Scientist: BamE, a bacterial outer membrane protein assembly factor, offers a site made mostly of strands, where nonpolar side chains lie among threonines and a few charged residues. How does a nanobody cover the greasy parts without stranding polar groups away from water?

The target sequence is MRFTTLCLALSAFVLLACGPPSKHDILSKAETITTKSELEAELGSPSERSKLGPIETWTYQAKDGEVTFLITGDVVRLQATD

The starting nanobody is EVQLLESGGGLVQPGGSLRLSCAASGFTFSFSLLSWVRQAPGKGPEWVSGILIAIGDPYYADSVKGRFTISRDNSKNTLYLQMNSLRAEDTAVYYCAKIDLRRLDLDSGYRGQGTLVTVSS

Here is the predicted structure of the unmutated complex.
């Protein structure tokens, strides 16, 4: 996952492992993305891929649910959250 | 609840045409693919065509592209499948189905009881 963060020992008070990104974080990073290549470059590999004919979906896990992107012809068409 | 009712099936000669209808009710606009799925005798279900409800874009399986046309009449909540240049291999029970875009599989939504299409000399 490309969402391993800088949850480093920079915090003086707390030694907590960083969790996965939120749905909001994922959608914000994807806001200007239009292609499959851009999506993978920015968000990394999805947790799940599905295909039905010419339609493909990529599902990313978030700390507060999932974000699913719909892709056709290598173009990101839509996204949905749970 | 979602209700889907297919009609328009029948017997047609190879090369002929047929138009299927699906009366839909009880659904809200959702992140879904409204589809035609067919099942030939002794075979598993095959996705044929679908329309993205959110944006209205049509999609087709390679086996039917150029011969079948999917459309929707929003004023009547009706989905259509115009089937041209029919072949014997198009013989199947045709189902109208609502497929959830988050899980793109043929078992993830609602389907009707089906309408039989027979293409035979």
């Amino acid at each position: 996952m490309r969402f391993t963060t800088l949850c480093l020992a920079l915090s003086a008070f707390v030694l907590l492992a960083c969790g996965p990104p939120s749905k909001h974080d994922i959608l914000s990073k994807a806001e200007t993305i239009t292609t499959k290549s851009e999506l993978e470059a920015e968000l990394g590999s999805p947790s799940e891929r599905s295909k039905l004919g010419p339609i493909e979906t990529w599902t990313y896990q978030a700390k507060d649910g999932e974000v699913t992107f719909l892709i056709t012809g290598d173009v990101v068409r839509l996204q949905a959250t749970d | 609840e979602v209700q889907l009712l297919e009609s328009g099936g029948g017997l047609v000669q190879p090369g002929g045409s047929l138009r299927l209808s699906c009366a839909a009710s009880g659904f809200t606009f959702s992140f879904s693919l409204l589809s035609w799925v067919r099942q030939a005798p002794g075979k598993g279900p095959e996705w044929v065509s679908g329309i993205l409800i959110a944006i209205g874009d049509p999609y087709y399986a390679d086996s039917v592209k150029g011969r079948f046309t999917i459309s929707r009449d929003n004023s009547k909540n009706t989905l259509y499948l115009q089937m041209n240049s029919l072949r014997a291999e198009d013989t199947a029970v045709y189902y109208c189905a609502k497929i959830d875009l988050r899980r793109l599989d043929l078992d993830s939504g609602y389907r009707g009881q089906g309408t039989l299409v027979t293409v035979s000399s």

Colleague: We can take that variant by variant, comparing each with the best design so far, the reference. All structures and binding outcomes here are computed predictions, not measurements.

Scientist: Take L to D at position 52 of the binder, in CDR2, with L to I at position 104, in CDR3. The first leucine rests on target L70, the second on target S50 and L52.

Colleague: The pair comes out level in the prediction, so the reference stays. Binder D52 only grazes target L78, and I104 keeps just target L52. Binder L101 picks up target T57, which may offset those losses.

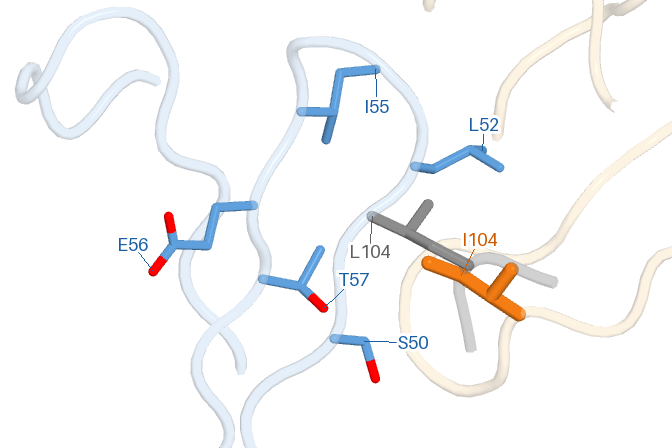
L to I at position 104 is shown near target S50, L52 and T57, with the old side chain gray, the new one orange and target residues blue. In every panel, a dashed line is a polar contact in that particular model; the discussion ignores those that don't recur across predictions.

Scientist: What about F to W at position 31, in CDR1, with L to Y at position 104? The phenylalanine lies against target L78 and A80, the leucine against target S50 and L52.

Colleague: That is predicted to weaken binding. Binder W31 spreads across target T68 to L70 and L78 to A80, but Y104 merely brushes target S50, and binder L101 shifts from target L70 to I55. Lost CDR3 packing may outweigh the tryptophan's reach, though neither substitution is isolated.

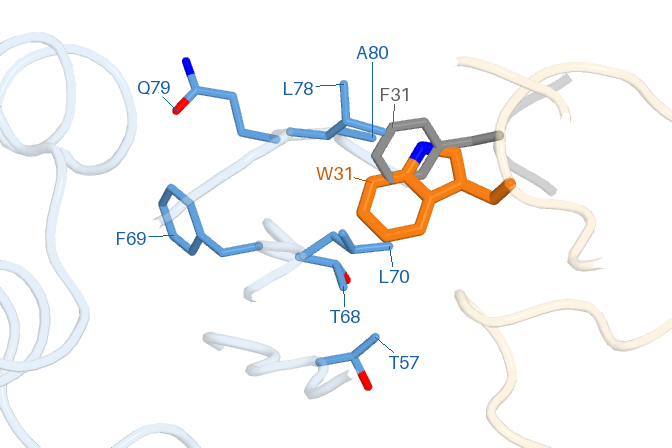
F to W at position 31 is shown with target T68, L70, L78 and A80.

Scientist: And D to N at position 105, a CDR3 residue with no lasting target contact?

Colleague: Predicted binding is about the same. The asparagine also stays off the target, so this charge probably matters little. Binder F31 loses target L78 at no evident cost.

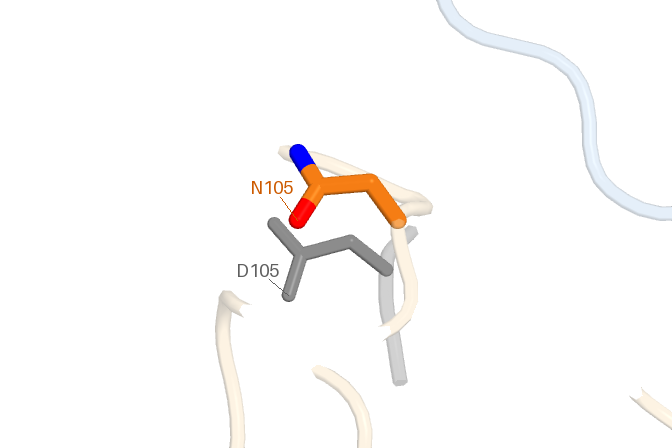
D to N at position 105 is shown, with no target residue close enough to draw.

Scientist: Binder A54, in CDR2, touches target L78. What does A to L at position 54 do?

Colleague: The calculation has no real preference, so alanine stays. Despite its greater length, the leucine finds no steady contact in this variant.

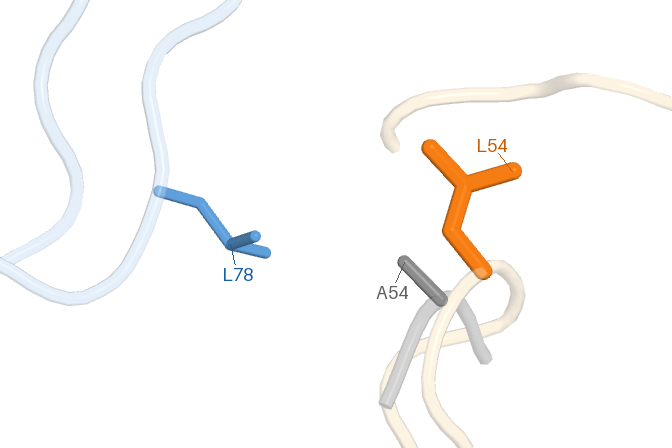
A to L at position 54 is shown with target L78.

Scientist: Suppose CDR3 takes I to W at position 99 and L to Y at position 104. Both old residues meet target L52, and the leucine also meets target S50.

Colleague: This variant comes out behind in the prediction. Binder W99 still touches target L52, while Y104 trades its packing for a backbone hydrogen bond to target S50. Both variants carrying this tyrosine lose the contact between position 104 and target L52, which suggests a poor fit without proving it.

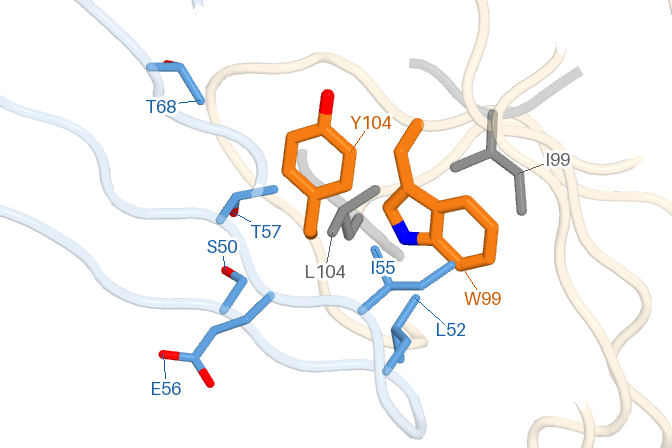
L to Y at position 104 and I to W at position 99 are shown with target S50, L52 and T57.

Scientist: How about G to A at position 109, in CDR3, where the glycine has no steady partner on the target?

Colleague: It is expected neither to help nor to hurt, and is not kept. The added methyl group doesn't engage the target either.

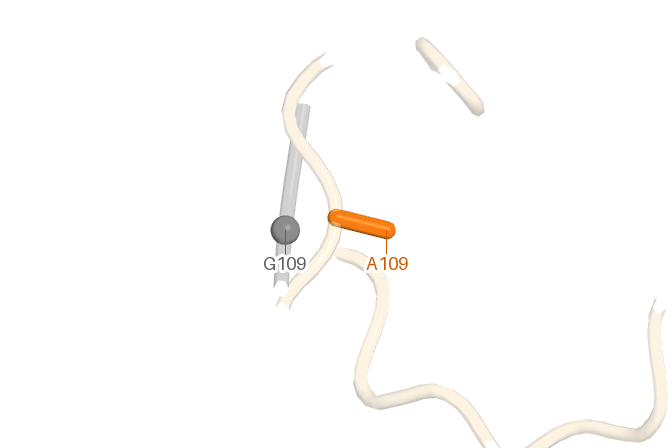
G to A at position 109 is shown, with no target residue in range.

Scientist: Consider I to Y at position 55, in CDR2, with R to T at position 102, in CDR3. The isoleucine skims target L78, and the arginine leans on target T68.

Colleague: The calculation disfavors them. Binder Y55 sits against target L78 and hydrogen bonds to the backbone of target R77, but T102 hardly reaches target T59 and T68. Threonine may be too short, although the tyrosine could carry its own cost.

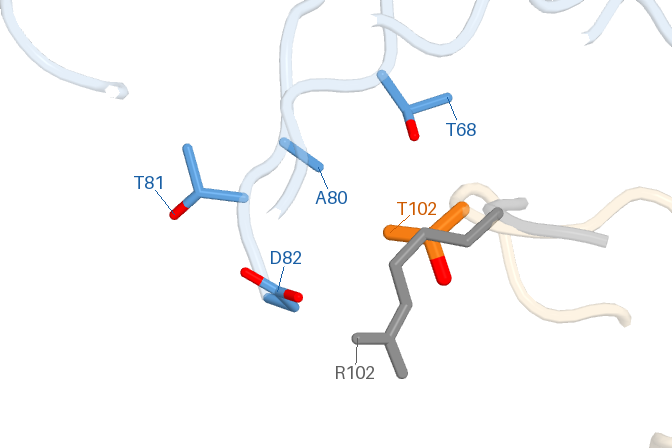
R to T at position 102 is shown with target T68, A80, T81 and D82.

Scientist: What happens with F to L at position 29, in CDR1, and L to I at position 52? The phenylalanine has no regular target contact, and the leucine touches target L70.

Colleague: Together they are predicted to strengthen binding, and both enter the reference. Binder I52 spans target I55 and L70, while L29 stays off the interface. Binder W47, in the framework, gains target I55 and binder R102 gains target A80, though binder I99 loosens from target L52. Isoleucine branches nearer the backbone and may fit this nonpolar patch better, but position 29 could contribute indirectly.

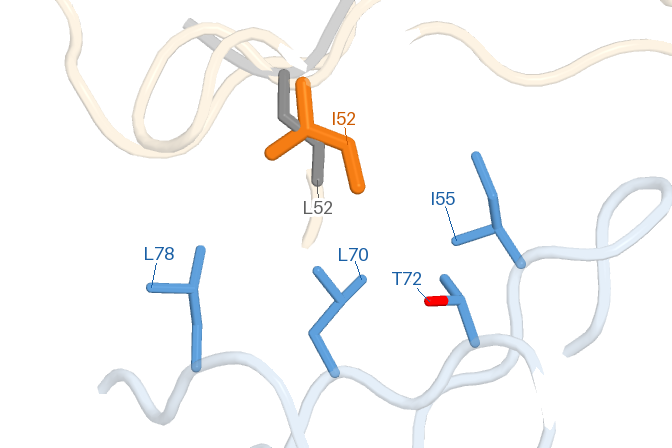
L to I at position 52 is shown with target I55, L70, T72 and L78.

Scientist: Now take I to W at position 55 with Y to M at position 59, both in CDR2. In this reference the isoleucine rests on target L78. The tyrosine covers target P54, I55 and T72, and hydrogen bonds to that threonine.

Colleague: The pair is expected to hurt. Binder W55 reaches target T72, R77 and L78, but M59 retains only target I55, and binder R102 leaves target A80. Losing the tyrosine's ring and hydroxyl plausibly costs more than the tryptophan returns.

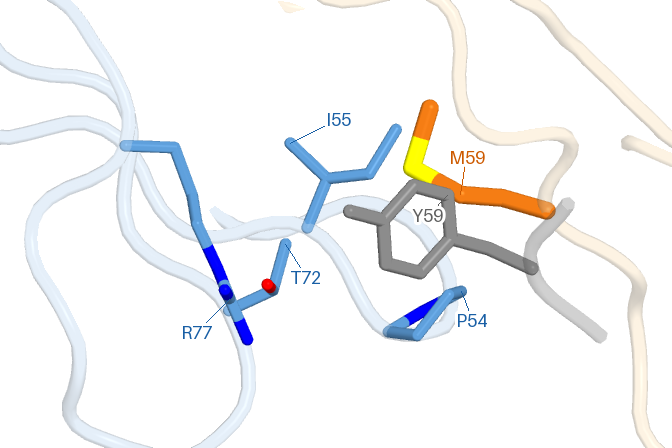
Y to M at position 59 is shown with target P54, I55, T72 and R77.

Scientist: And Y to H at position 59 with L to D at position 101? The tyrosine has those same contacts, while the CDR3 leucine lightly touches target T57, T68 and L70.

Colleague: They are predicted to destabilize the complex. Binder H59 keeps the packing without the hydrogen bond, and D101 just grazes target T57. Salt bridges form from binder D57 to target R77 and from binder R102 to target E66, and R102 exchanges target A80 for a backbone hydrogen bond to target T57. Those gains may not repay a missing hydroxyl and a carboxylate placed near nonpolar surface.

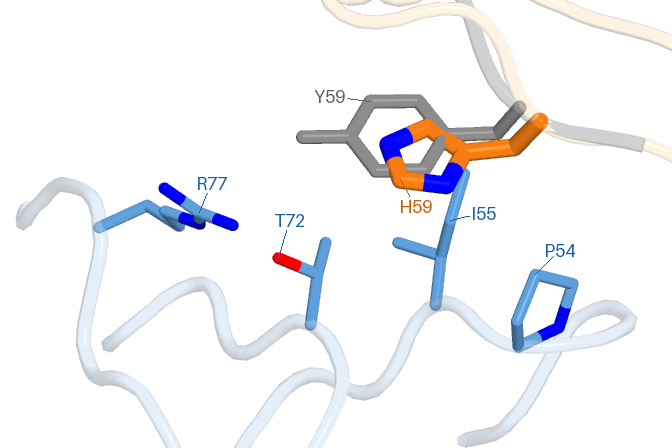
Y to H at position 59 is shown with target P54, I55, T72 and R77.

Scientist: What of I to P at position 99 with L to F at position 104? The isoleucine now only skims target L52, whereas the leucine lies along target S50 to L52 and I55 to T57.

Colleague: That comes out far behind in the prediction. Binder P99 meets target L52, and F104 keeps most of the leucine's partners. Binder W47 loses target I55, binder I55 yields target L78 to binder I52, and binder R102 swaps target A80 for a salt bridge to target E66. These shifts hardly explain so large a drop. Proline may distort the base of CDR3.

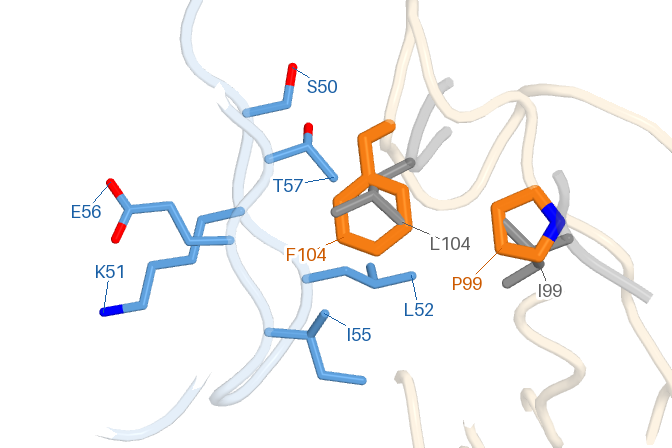
L to F at position 104 and I to P at position 99 are shown with target S50, L52, I55 and T57.

Scientist: Next is L to I at position 33, in CDR1, with R to L at position 102. The old residues touch target I55 and A80, respectively.

Colleague: The prediction is essentially a tie. Binder I33 keeps target I55, L102 contacts target T68 and A80, and binder I99 regains target L52. Arginine's hydrocarbon stem may therefore matter more than its charge.

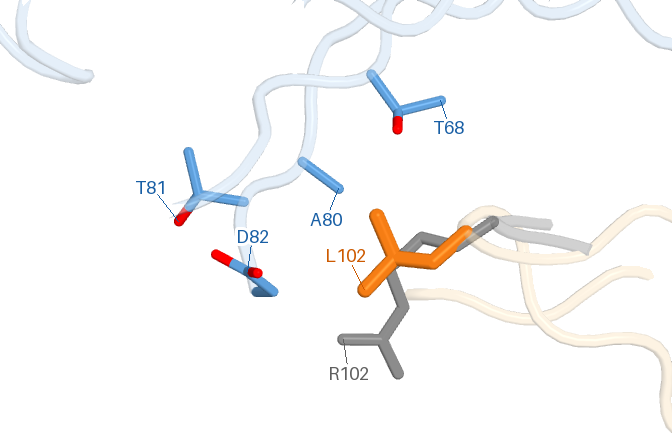
R to L at position 102 is shown with target T68, A80, T81 and D82.

Scientist: How do I to M at position 55 and Y to S at position 59 fare? The isoleucine sits on target L78, the tyrosine on target P54, I55 and T72.

Colleague: Binding is predicted to weaken. Binder M55 adds target R77, but S59 holds only target P54 and I55. Elsewhere, binder F31 gains target T68, binder L101 makes a backbone hydrogen bond to target T57, and binder R102 loses target A80. Serine has a hydroxyl, but is probably too short to deliver it to target T72.

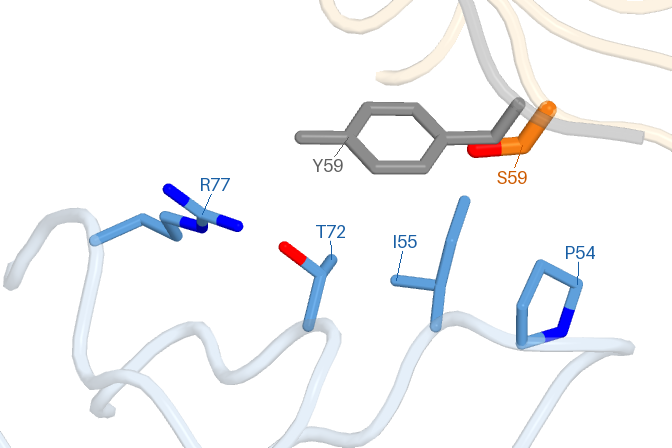
Y to S at position 59 is shown with target P54, I55, T72 and R77.

Scientist: Neither binder S32 in CDR1 nor G56 in CDR2 steadily touches the target. What about S to H at position 32 with G to N at position 56?

Colleague: They leave predicted binding much as it is. Neither new side chain engages the target, which likely explains it. Binder F31 gains target L70 as binder W47 loses target I55.

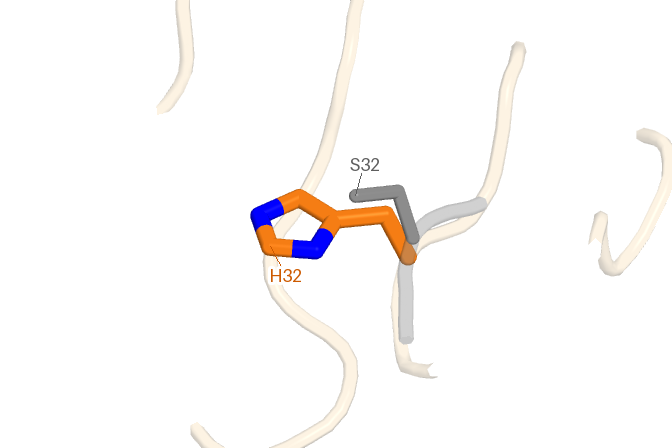
S to H at position 32 is shown, with no target residue near enough to include.

Scientist: And Y to P at position 59 alone, replacing the ring that meets target P54, I55 and T72?

Colleague: The calculation strongly disfavors it, and gives no reliable arrangement of the complex from which to read contacts. Proline removes the ring, the hydroxyl and a backbone amide hydrogen, so it may disrupt both the interface and the local fold.

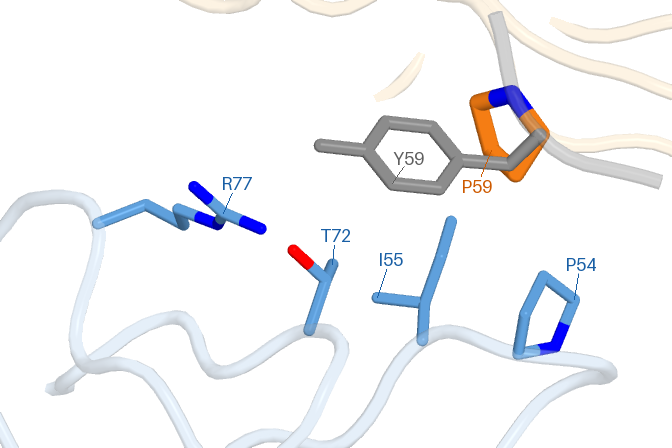
Y to P at position 59 is shown with target P54, I55, T72 and R77.

Scientist: R to D at position 103 reverses a CDR3 charge that has no steady target partner. Does it matter?

Colleague: Little change is expected. The aspartate finds no partner either, so the position probably faces solvent. Binder L104 loses target I55, and the reference stands.

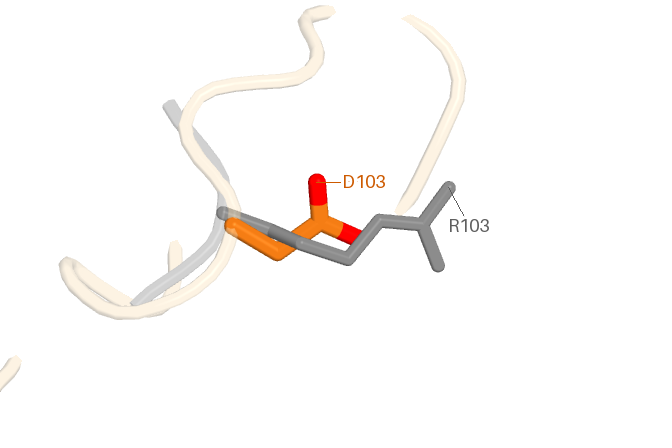
R to D at position 103 is shown, with no target residue close enough to draw.

Scientist: What about L to M at position 33, where the leucine touches target I55?

Colleague: It is predicted to stabilize the complex, and joins the reference. Binder M33 still meets target I55, while binder F31 gains target T68 and L70 and binder R102 releases target A80. Unbranched, flexible methionine may let CDR1 settle more closely than leucine or isoleucine does.

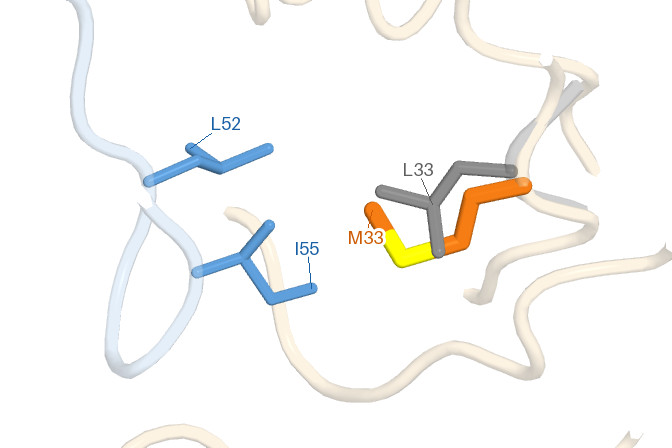
L to M at position 33 is shown with target L52 and I55.

Scientist: On that reference, take A to L at position 54 with G to A at position 109. The alanine touches target L78, and the glycine has no steady contact.

Colleague: This variant comes out ahead in the prediction and becomes the reference. Binder L54 now rests on target L78, while A109 stays off the target. Each substitution alone is neutral in the starting design, so either they cooperate or the intervening substitutions position the leucine to bury more surface. The contacts don't settle which.

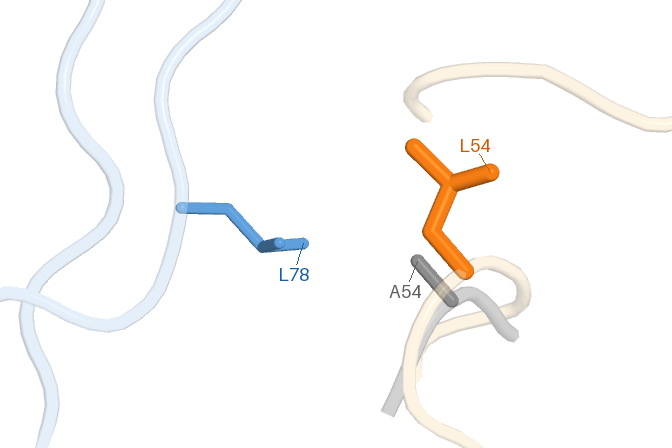
A to L at position 54 is shown with target L78.

Scientist: Which design is best overall?

Colleague: That one, which comes out far ahead of the start in the prediction, with a confidently modelled interface. It carries L29, M33, I52, L54 and A109.

Its sequence is EVQLLESGGGLVQPGGSLRLSCAASGFTLSFSMLSWVRQAPGKGPEWVSGIIILIGDPYYADSVKGRFTISRDNSKNTLYLQMNSLRAEDTAVYYCAKIDLRRLDLDSAYRGQGTLVTVSS

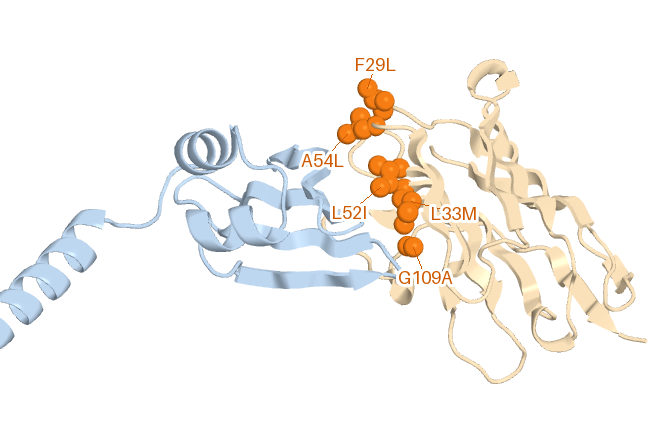
The whole final complex is shown with the target pale blue, the binder pale orange and side chains that differ from the start as orange spheres.

Scientist: So what does this target want from a binder?

Colleague: The predictions favor well-fitted nonpolar cover with a few hydrogen bonds. Binder F31, I52, L54, I55 and L101 cover the area around target L70 and L78. Flexible M33 and aromatic W47 meet target I55, while binder I99, L104 and L106 gather on target L52. Binder position 59 favors tyrosine, whose ring packs while its hydroxyl can reach target T72, and every variant replacing it falls behind. Position 102 seems to accept arginine or leucine.

The calculation disfavors proline at position 59. It also disfavors variants with proline or tryptophan at 99, aromatics at 55 or 104, aspartate at 101 or threonine at 102, though those appear only in pairs. Extra bulk and new salt bridges are not expected to help when they come at the expense of the packing already in place.